# Mutational analysis of a minibinder against an SMI1/KNR4 family protein

The target was an SMI1/KNR4 family protein, or possibly one domain of it, from an unclassified Chryseobacterium.

Target sequence: MEATEFDIEITNILKKEFENNTIAIEEDTDRYIDEMENHYPFGYSGVDWTKKDNILSLDVKSTEGNRREQINIFFKEILKDYPNLIDEEVIIVGDGALNYGYMIRFENFIELFHLFFELPQDTYVWFLDSKKLINYTFEDELFFG

The site on the target was formed largely by loops, with contributions from helices and strands. It combined nonpolar and aromatic residues, including F6, I33, F42, Y44, A97, P120 and F138, with many acidic ones, including E5, D30, E37, D95, D122, E139 and E141. The starting binder was a helical protein of 78 residues that met this surface mainly through helices 2 and 3.

Starting binder sequence: SEELVREIIRDVKRIIETAPNKRRALQIATNEYIAANPDRLLVYYSFQIAKRAFPEGIETEDDVLPYAQRKLAEIAAR

All structures and changes in binding described here were predicted by computation, and none was measured. Each mutant was made from the running best and compared with it. Mutations always refer to the binder, which, like the target, had a tyrosine at position 44.

## 1. Y44R

Binder Y44, in helix 3, lay against target F6, G96, A97 and P120. With Y44R, the binder was expected to bind less tightly, and the mutation was dropped. The arginine still touched F6, A97 and P120 and hydrogen-bonded to the G96 backbone, while binder Q27 lost contact with target M1. A flexible, charged side chain probably suited this largely nonpolar patch less well than a flat ring.

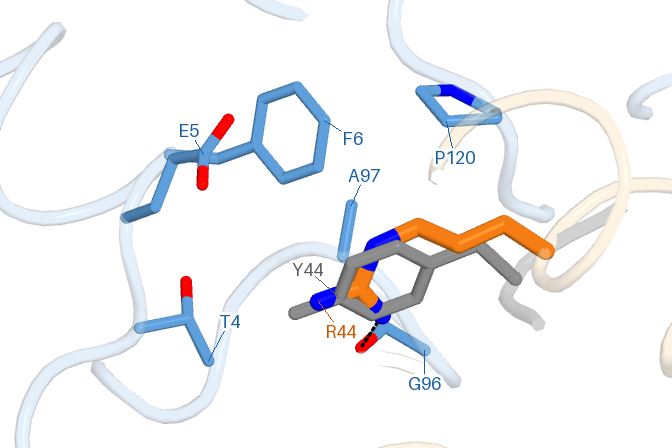
Y44R beside target F6, G96, A97 and P120, with the old side chain in gray, the new one in orange and target residues in blue. Throughout, dashed lines are the polar contacts of just the one model drawn; the text follows the consensus of the predictions, so the two can differ.

## 2. K22P

Binder K22, in helix 2, rested against target Y44. The likely effect of K22P was that predicted binding became neither stronger nor weaker, so the starting design was retained. The proline made no lasting contact with the target, and binder R52 gained a salt bridge to target E141. Either the lysine contact was worth little or the new charge pair offset its loss.

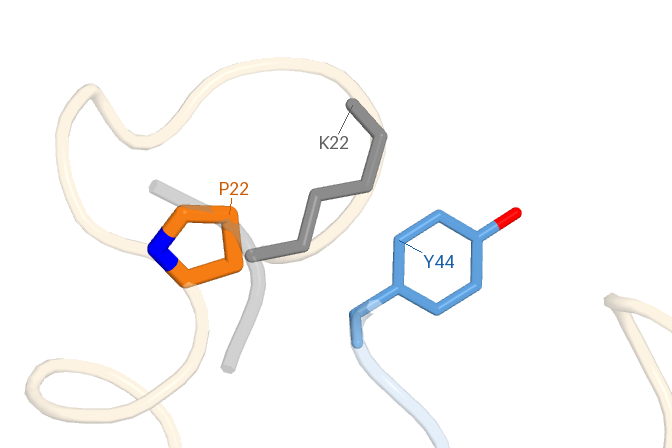
K22P shown with target Y44.

## 3. Y44M

Y44M replaced the binder ring that covered target F6, G96, A97 and P120 with a flexible, nonpolar chain. Judged against the running best, it conferred diminished predicted binding and was not kept. Methionine reached the same target residues, so the contacts alone did not explain the decline. The patch may favor the breadth and rigidity of an aromatic ring over hydrophobicity alone.

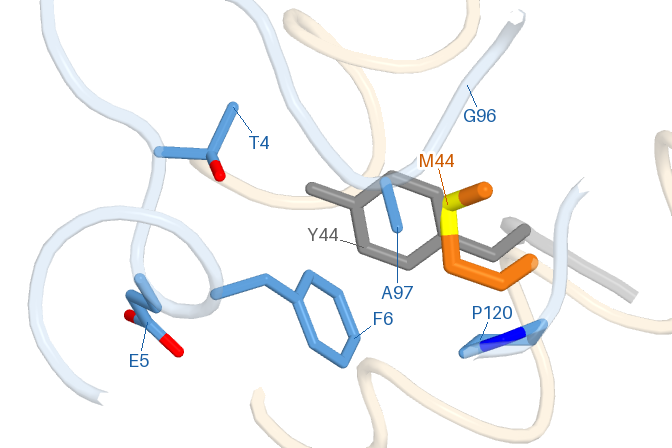
Y44M shown with target F6, G96, A97 and P120.

## 4. R52Q

Binder R52, in helix 3, formed a salt bridge with target D122 and leaned on target F138. As a result of R52Q, predicted affinity was lost, and the arginine stayed. The glutamine made neither interaction and instead touched target E139. Removing a positive charge beside an acidic surface was the likely cost, perhaps compounded by the shorter reach.

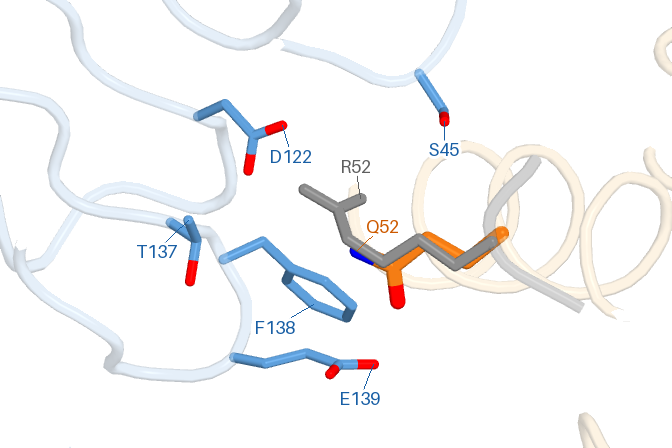
R52Q shown with target D122, F138 and E139.

## 5. R23Q+Y44L

Binder R23, in helix 2, touched target I33 and paired with E37, while binder Y44 occupied the patch around target F6 and P120. With R23Q+Y44L, the binder was expected to bind less tightly, and neither mutation was kept. Q23 gave up the arginine's contacts for one with target F42, and L44 retained the tyrosine's partners. Loss of the ring was a plausible cause, given the earlier results at position 44, but the two effects were not separated.

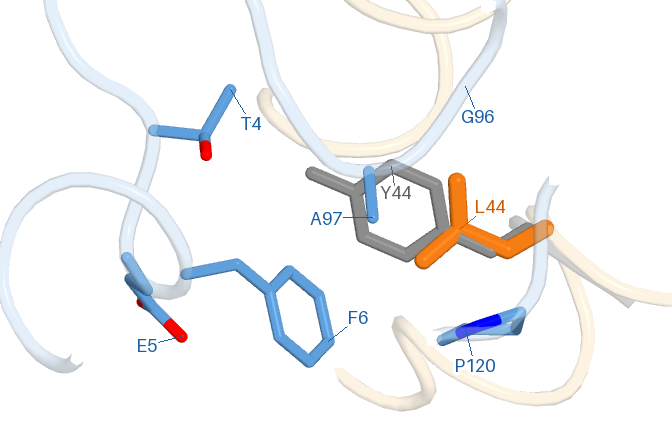
Y44L shown with target F6, G96, A97 and P120.

## 6. R40T

Binder R40, in helix 3, lay against target E5 without forming a salt bridge. The predicted effect of R40T was that binding became stronger, and this mutant took over as the running best. The threonine hydrogen-bonded to E5. A short side chain bearing a hydroxyl may have met the carboxylate with better geometry, and with less motion to surrender, than the long arginine.

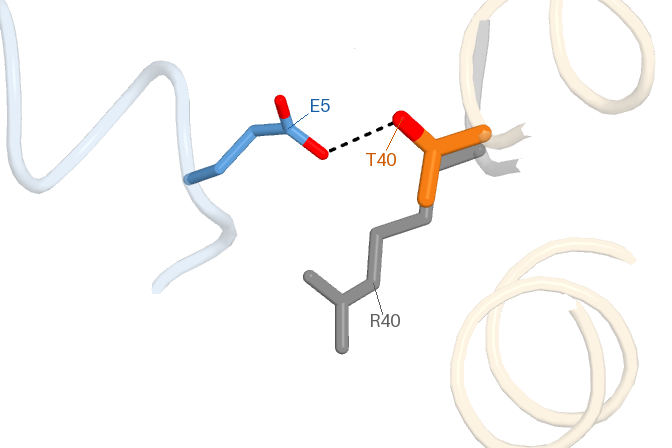
R40T shown with target E5.

## 7. I16W+R52Q

Binder I16, in helix 1, touched target Y44, and binder R52 engaged target D122 and F138. Judged against the running best, which now carried R40T, I16W+R52Q conferred diminished modelled binding and was discarded. W16 stayed against target Y44, Q52 again touched only E139, and binder K51 picked up a salt bridge to D122. R52Q had been unfavorable alone and could account for the result, leaving the effect of the tryptophan unknown.

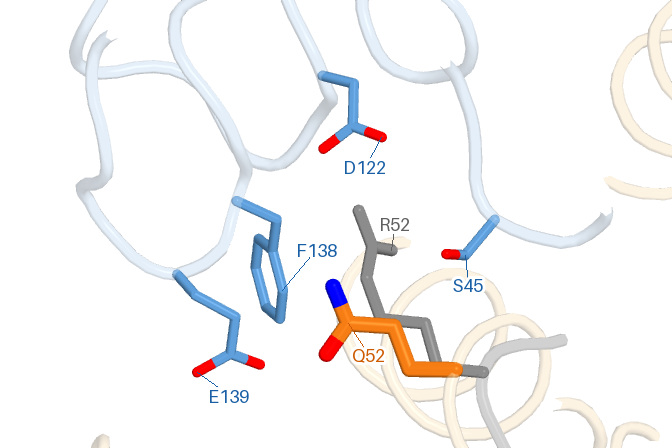
R52Q shown with target S45, D122, F138 and E139.

## 8. I16N+K51Q

Binder I16 contacted target Y44, while binder K51, in helix 3, touched target S45 and formed a salt bridge with D95. As a result of I16N+K51Q, computed affinity was neither gained nor lost, and the pair was not adopted. N16 still met target Y44, and Q51 hydrogen-bonded to that residue's backbone.

Elsewhere, binder R24, L41 and R52 gained interactions with target M1, P120 and E139, respectively, while binder K22, T40 and I75 lost theirs with target Y44, E5 and F138. These scattered changes may have roughly cancelled.

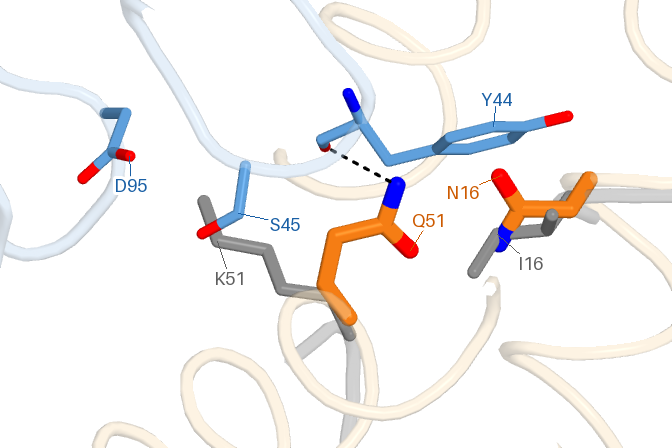
I16N+K51Q shown with target Y44, S45 and D95.

## 9. Y45V+K51L

Binder Y45, in helix 3, spanned target P120 and F138, and binder K51 engaged target S45 and D95. With Y45V+K51L, the binder was expected to bind less tightly, so the running best stood. V45 reached only F138, and L51 lost the salt bridge and merely grazed target Y44 and S45.

The binder also shifted on the target. Its A19 and K22 made backbone hydrogen bonds to target Y44, while R23 lost its salt bridge to target E37 and Q27 parted from target M1 and N99. The missing ring, the missing charge or both could have been responsible.

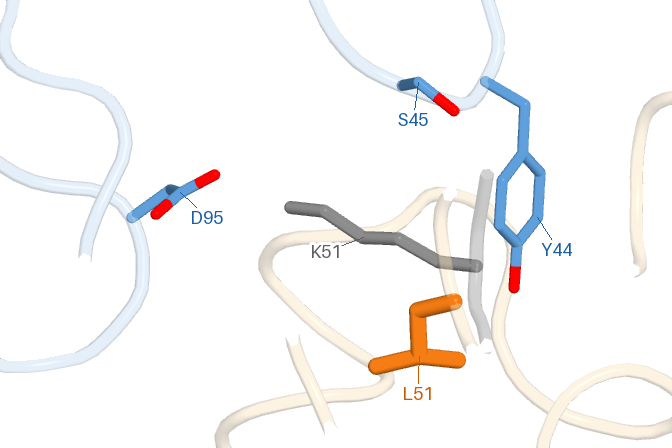
K51L shown with target Y44, S45 and D95.

## 10. P55A

Binder P55, late in helix 3, sat against target Y44. The expected effect of P55A was that binding strengthened, and it joined R40T in the running best. The alanine kept the contact and added a hydrogen bond to target Y44 through its own backbone. Binder L41 now touched target P120, and binder R52 exchanged its D122 salt bridge for pairings with target E139 and E141. Proline restricts the backbone and lacks an amide hydrogen, so its removal may have let this end of the helix settle more favorably.

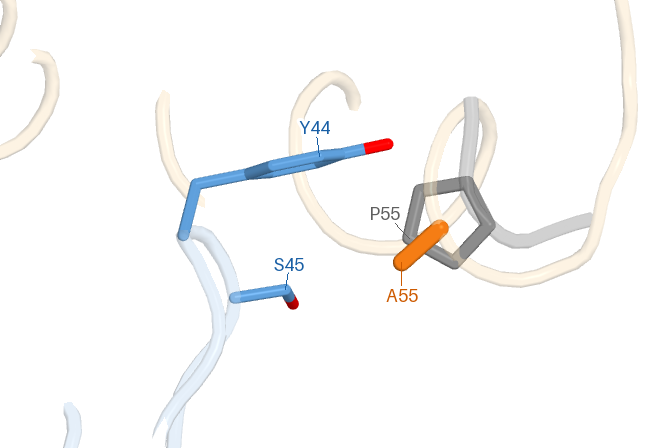
P55A shown with target Y44 and S45.

## 11. Q48A

Binder Q48, in helix 3, hydrogen-bonded to target D95 and touched Q121 and F138. Judged against the running best, Q48A conferred essentially no change in predicted binding and was not carried forward. The alanine retained only the F138 contact. The hydrogen bond may have offered little net benefit, since polar groups must give up interactions with water to pair with each other.

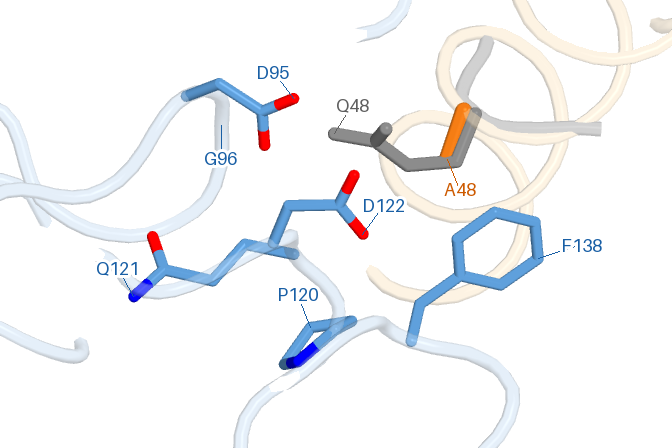
Q48A shown with target D95, Q121 and F138.

## 12. E59T

Binder E59 lay in a loop and had no persistent contact with the target. As a result of E59T, predicted affinity was neither gained nor lost, and the glutamate was retained. The threonine likewise found no partner. This position was probably too distant for the removal of a negative charge to matter, even against an acidic site.

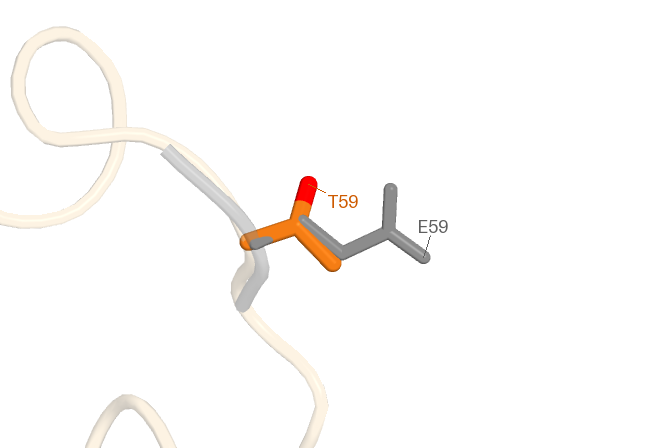
E59T, with no target residue near enough to be drawn.

## 13. Y44R+Q48A

Binder Y44 covered target F6, G96, A97 and P120, and binder Q48, a helical turn away, met target D95, Q121 and F138. With Y44R+Q48A, the binder was expected to bind less tightly, and the mutant was set aside. R44 formed a salt bridge with target E5, hydrogen-bonded to the G96 backbone and touched A97 and P120, but no longer reached F6. A48 touched only F138. The single mutants pointed to Y44R as the likelier cause, suggesting that new polar bonds did not make up for the ring.

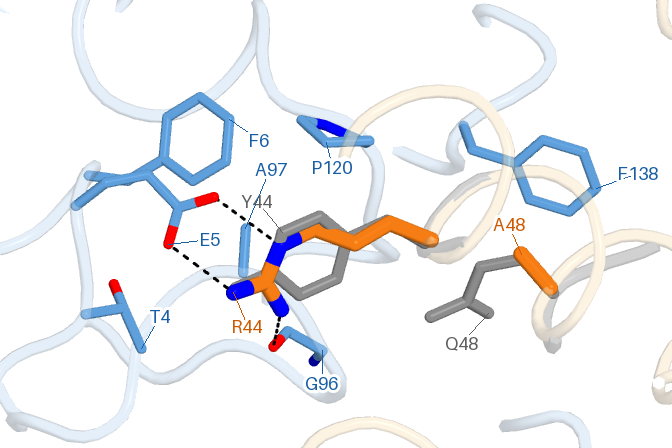
Y44R+Q48A shown with target E5, F6, G96, A97, P120 and F138.

## 14. A29L

Binder A29, in helix 2, made no sustained contact with the target. The likely effect of A29L was that modelled binding stayed about the same, and the running best was unchanged. The leucine did not engage the target either, so its extra nonpolar surface presumably added nothing to the interface.

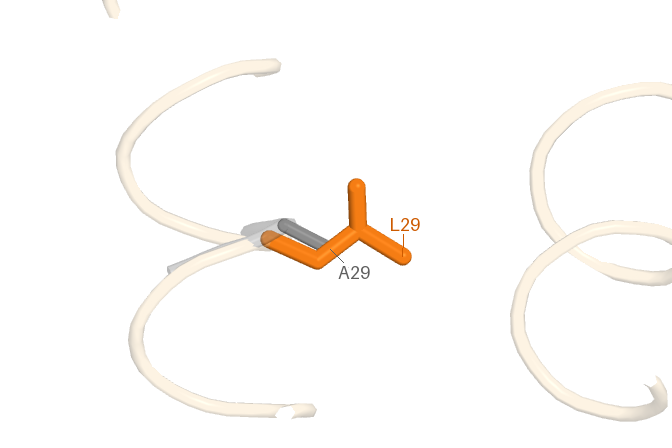
A29L, with no target residue close enough to appear.

## 15. Y45I

Y45I placed a branched aliphatic side chain where the binder's tyrosine had bridged target P120 and F138. Judged against the running best, it conferred greatly diminished predicted binding and was rejected. The isoleucine touched F138 but not P120. Binder K51 also lost contact with target S45, and binder R52 moved off F138 to lie against E139. As with valine earlier, a short β-branched residue seemed unable to span the surface that the ring had covered.

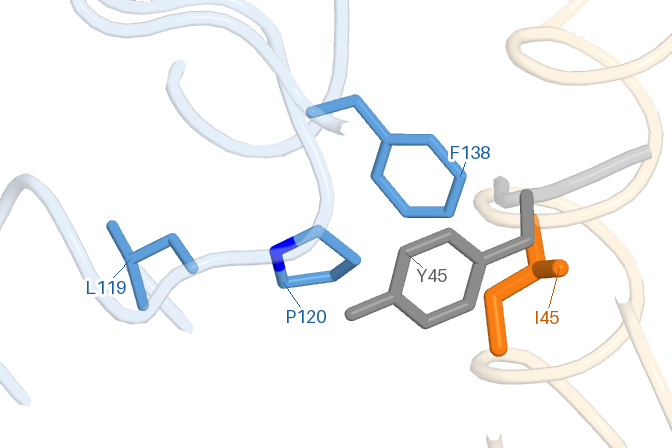
Y45I shown with target L119, P120 and F138.

## 16. E17I+R23V

Binder E17, in helix 1, had no stable target contact, whereas binder R23 touched target I33 and, in the running best, formed salt bridges with D30, D34 and E37. As a result of E17I+R23V, predicted affinity was gained, and both mutations were kept. I17 only brushed target Y44. V23 nestled against target I33, F42 and D95 and hydrogen-bonded to E37 through its backbone.

Binder K22 gained a backbone hydrogen bond to E37 and contact with target G43, and binder R24 reached target M1. In helix 3, L41 parted from target P120, and I49 and R52 from F138. The compact valine may have let helix 2 seat closely enough to outweigh the lost salt bridges, although neither mutation was tested alone.

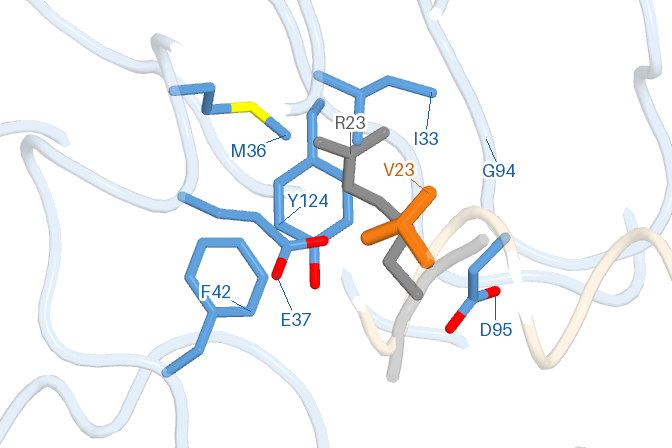
R23V, with the old binder overlaid on the new pose, shown with target I33, E37, F42 and D95.

## Final design and the preferences of the target

The best design overall was E17I+R23V+R40T+P55A. It was predicted to bind far better than the starting design, and its interface was modelled with confidence.

Final binder sequence: SEELVREIIRDVKRIIITAPNKVRALQIATNEYIAANPDTLLVYYSFQIAKRAFAEGIETEDDVLPYAQRKLAEIAAR

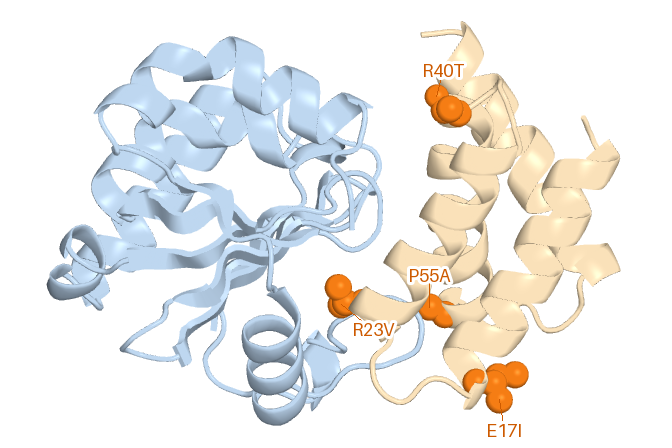
The whole final complex, with the target in pale blue, the binder in pale orange and the side chains that differ from the start as orange spheres.

The predictions favored an aromatic core on binder helix 3, with Y44 over target F6, G96, A97 and P120 and Y45 across target P120 and F138. They also favored a positive charge at binder position 52, within reach of target D122, E139 or E141. Around this core, compact residues fared well: threonine at 40 to hydrogen-bond with target E5, alanine at 55 against target Y44 and, together with I17, valine at 23 against target I33 and F42.

The changes to avoid, by these predictions, were aliphatic or charged replacements for binder Y44, short branched replacements for Y45 and the loss of charge at 52. The substitutions tried at binder positions 22, 29, 48 and 59 made little difference, as did I16N+K51Q. Although the site was acidic, salt bridges alone were a poor guide to predicted binding, which appeared to depend at least as much on a close fit to the target's nonpolar patches.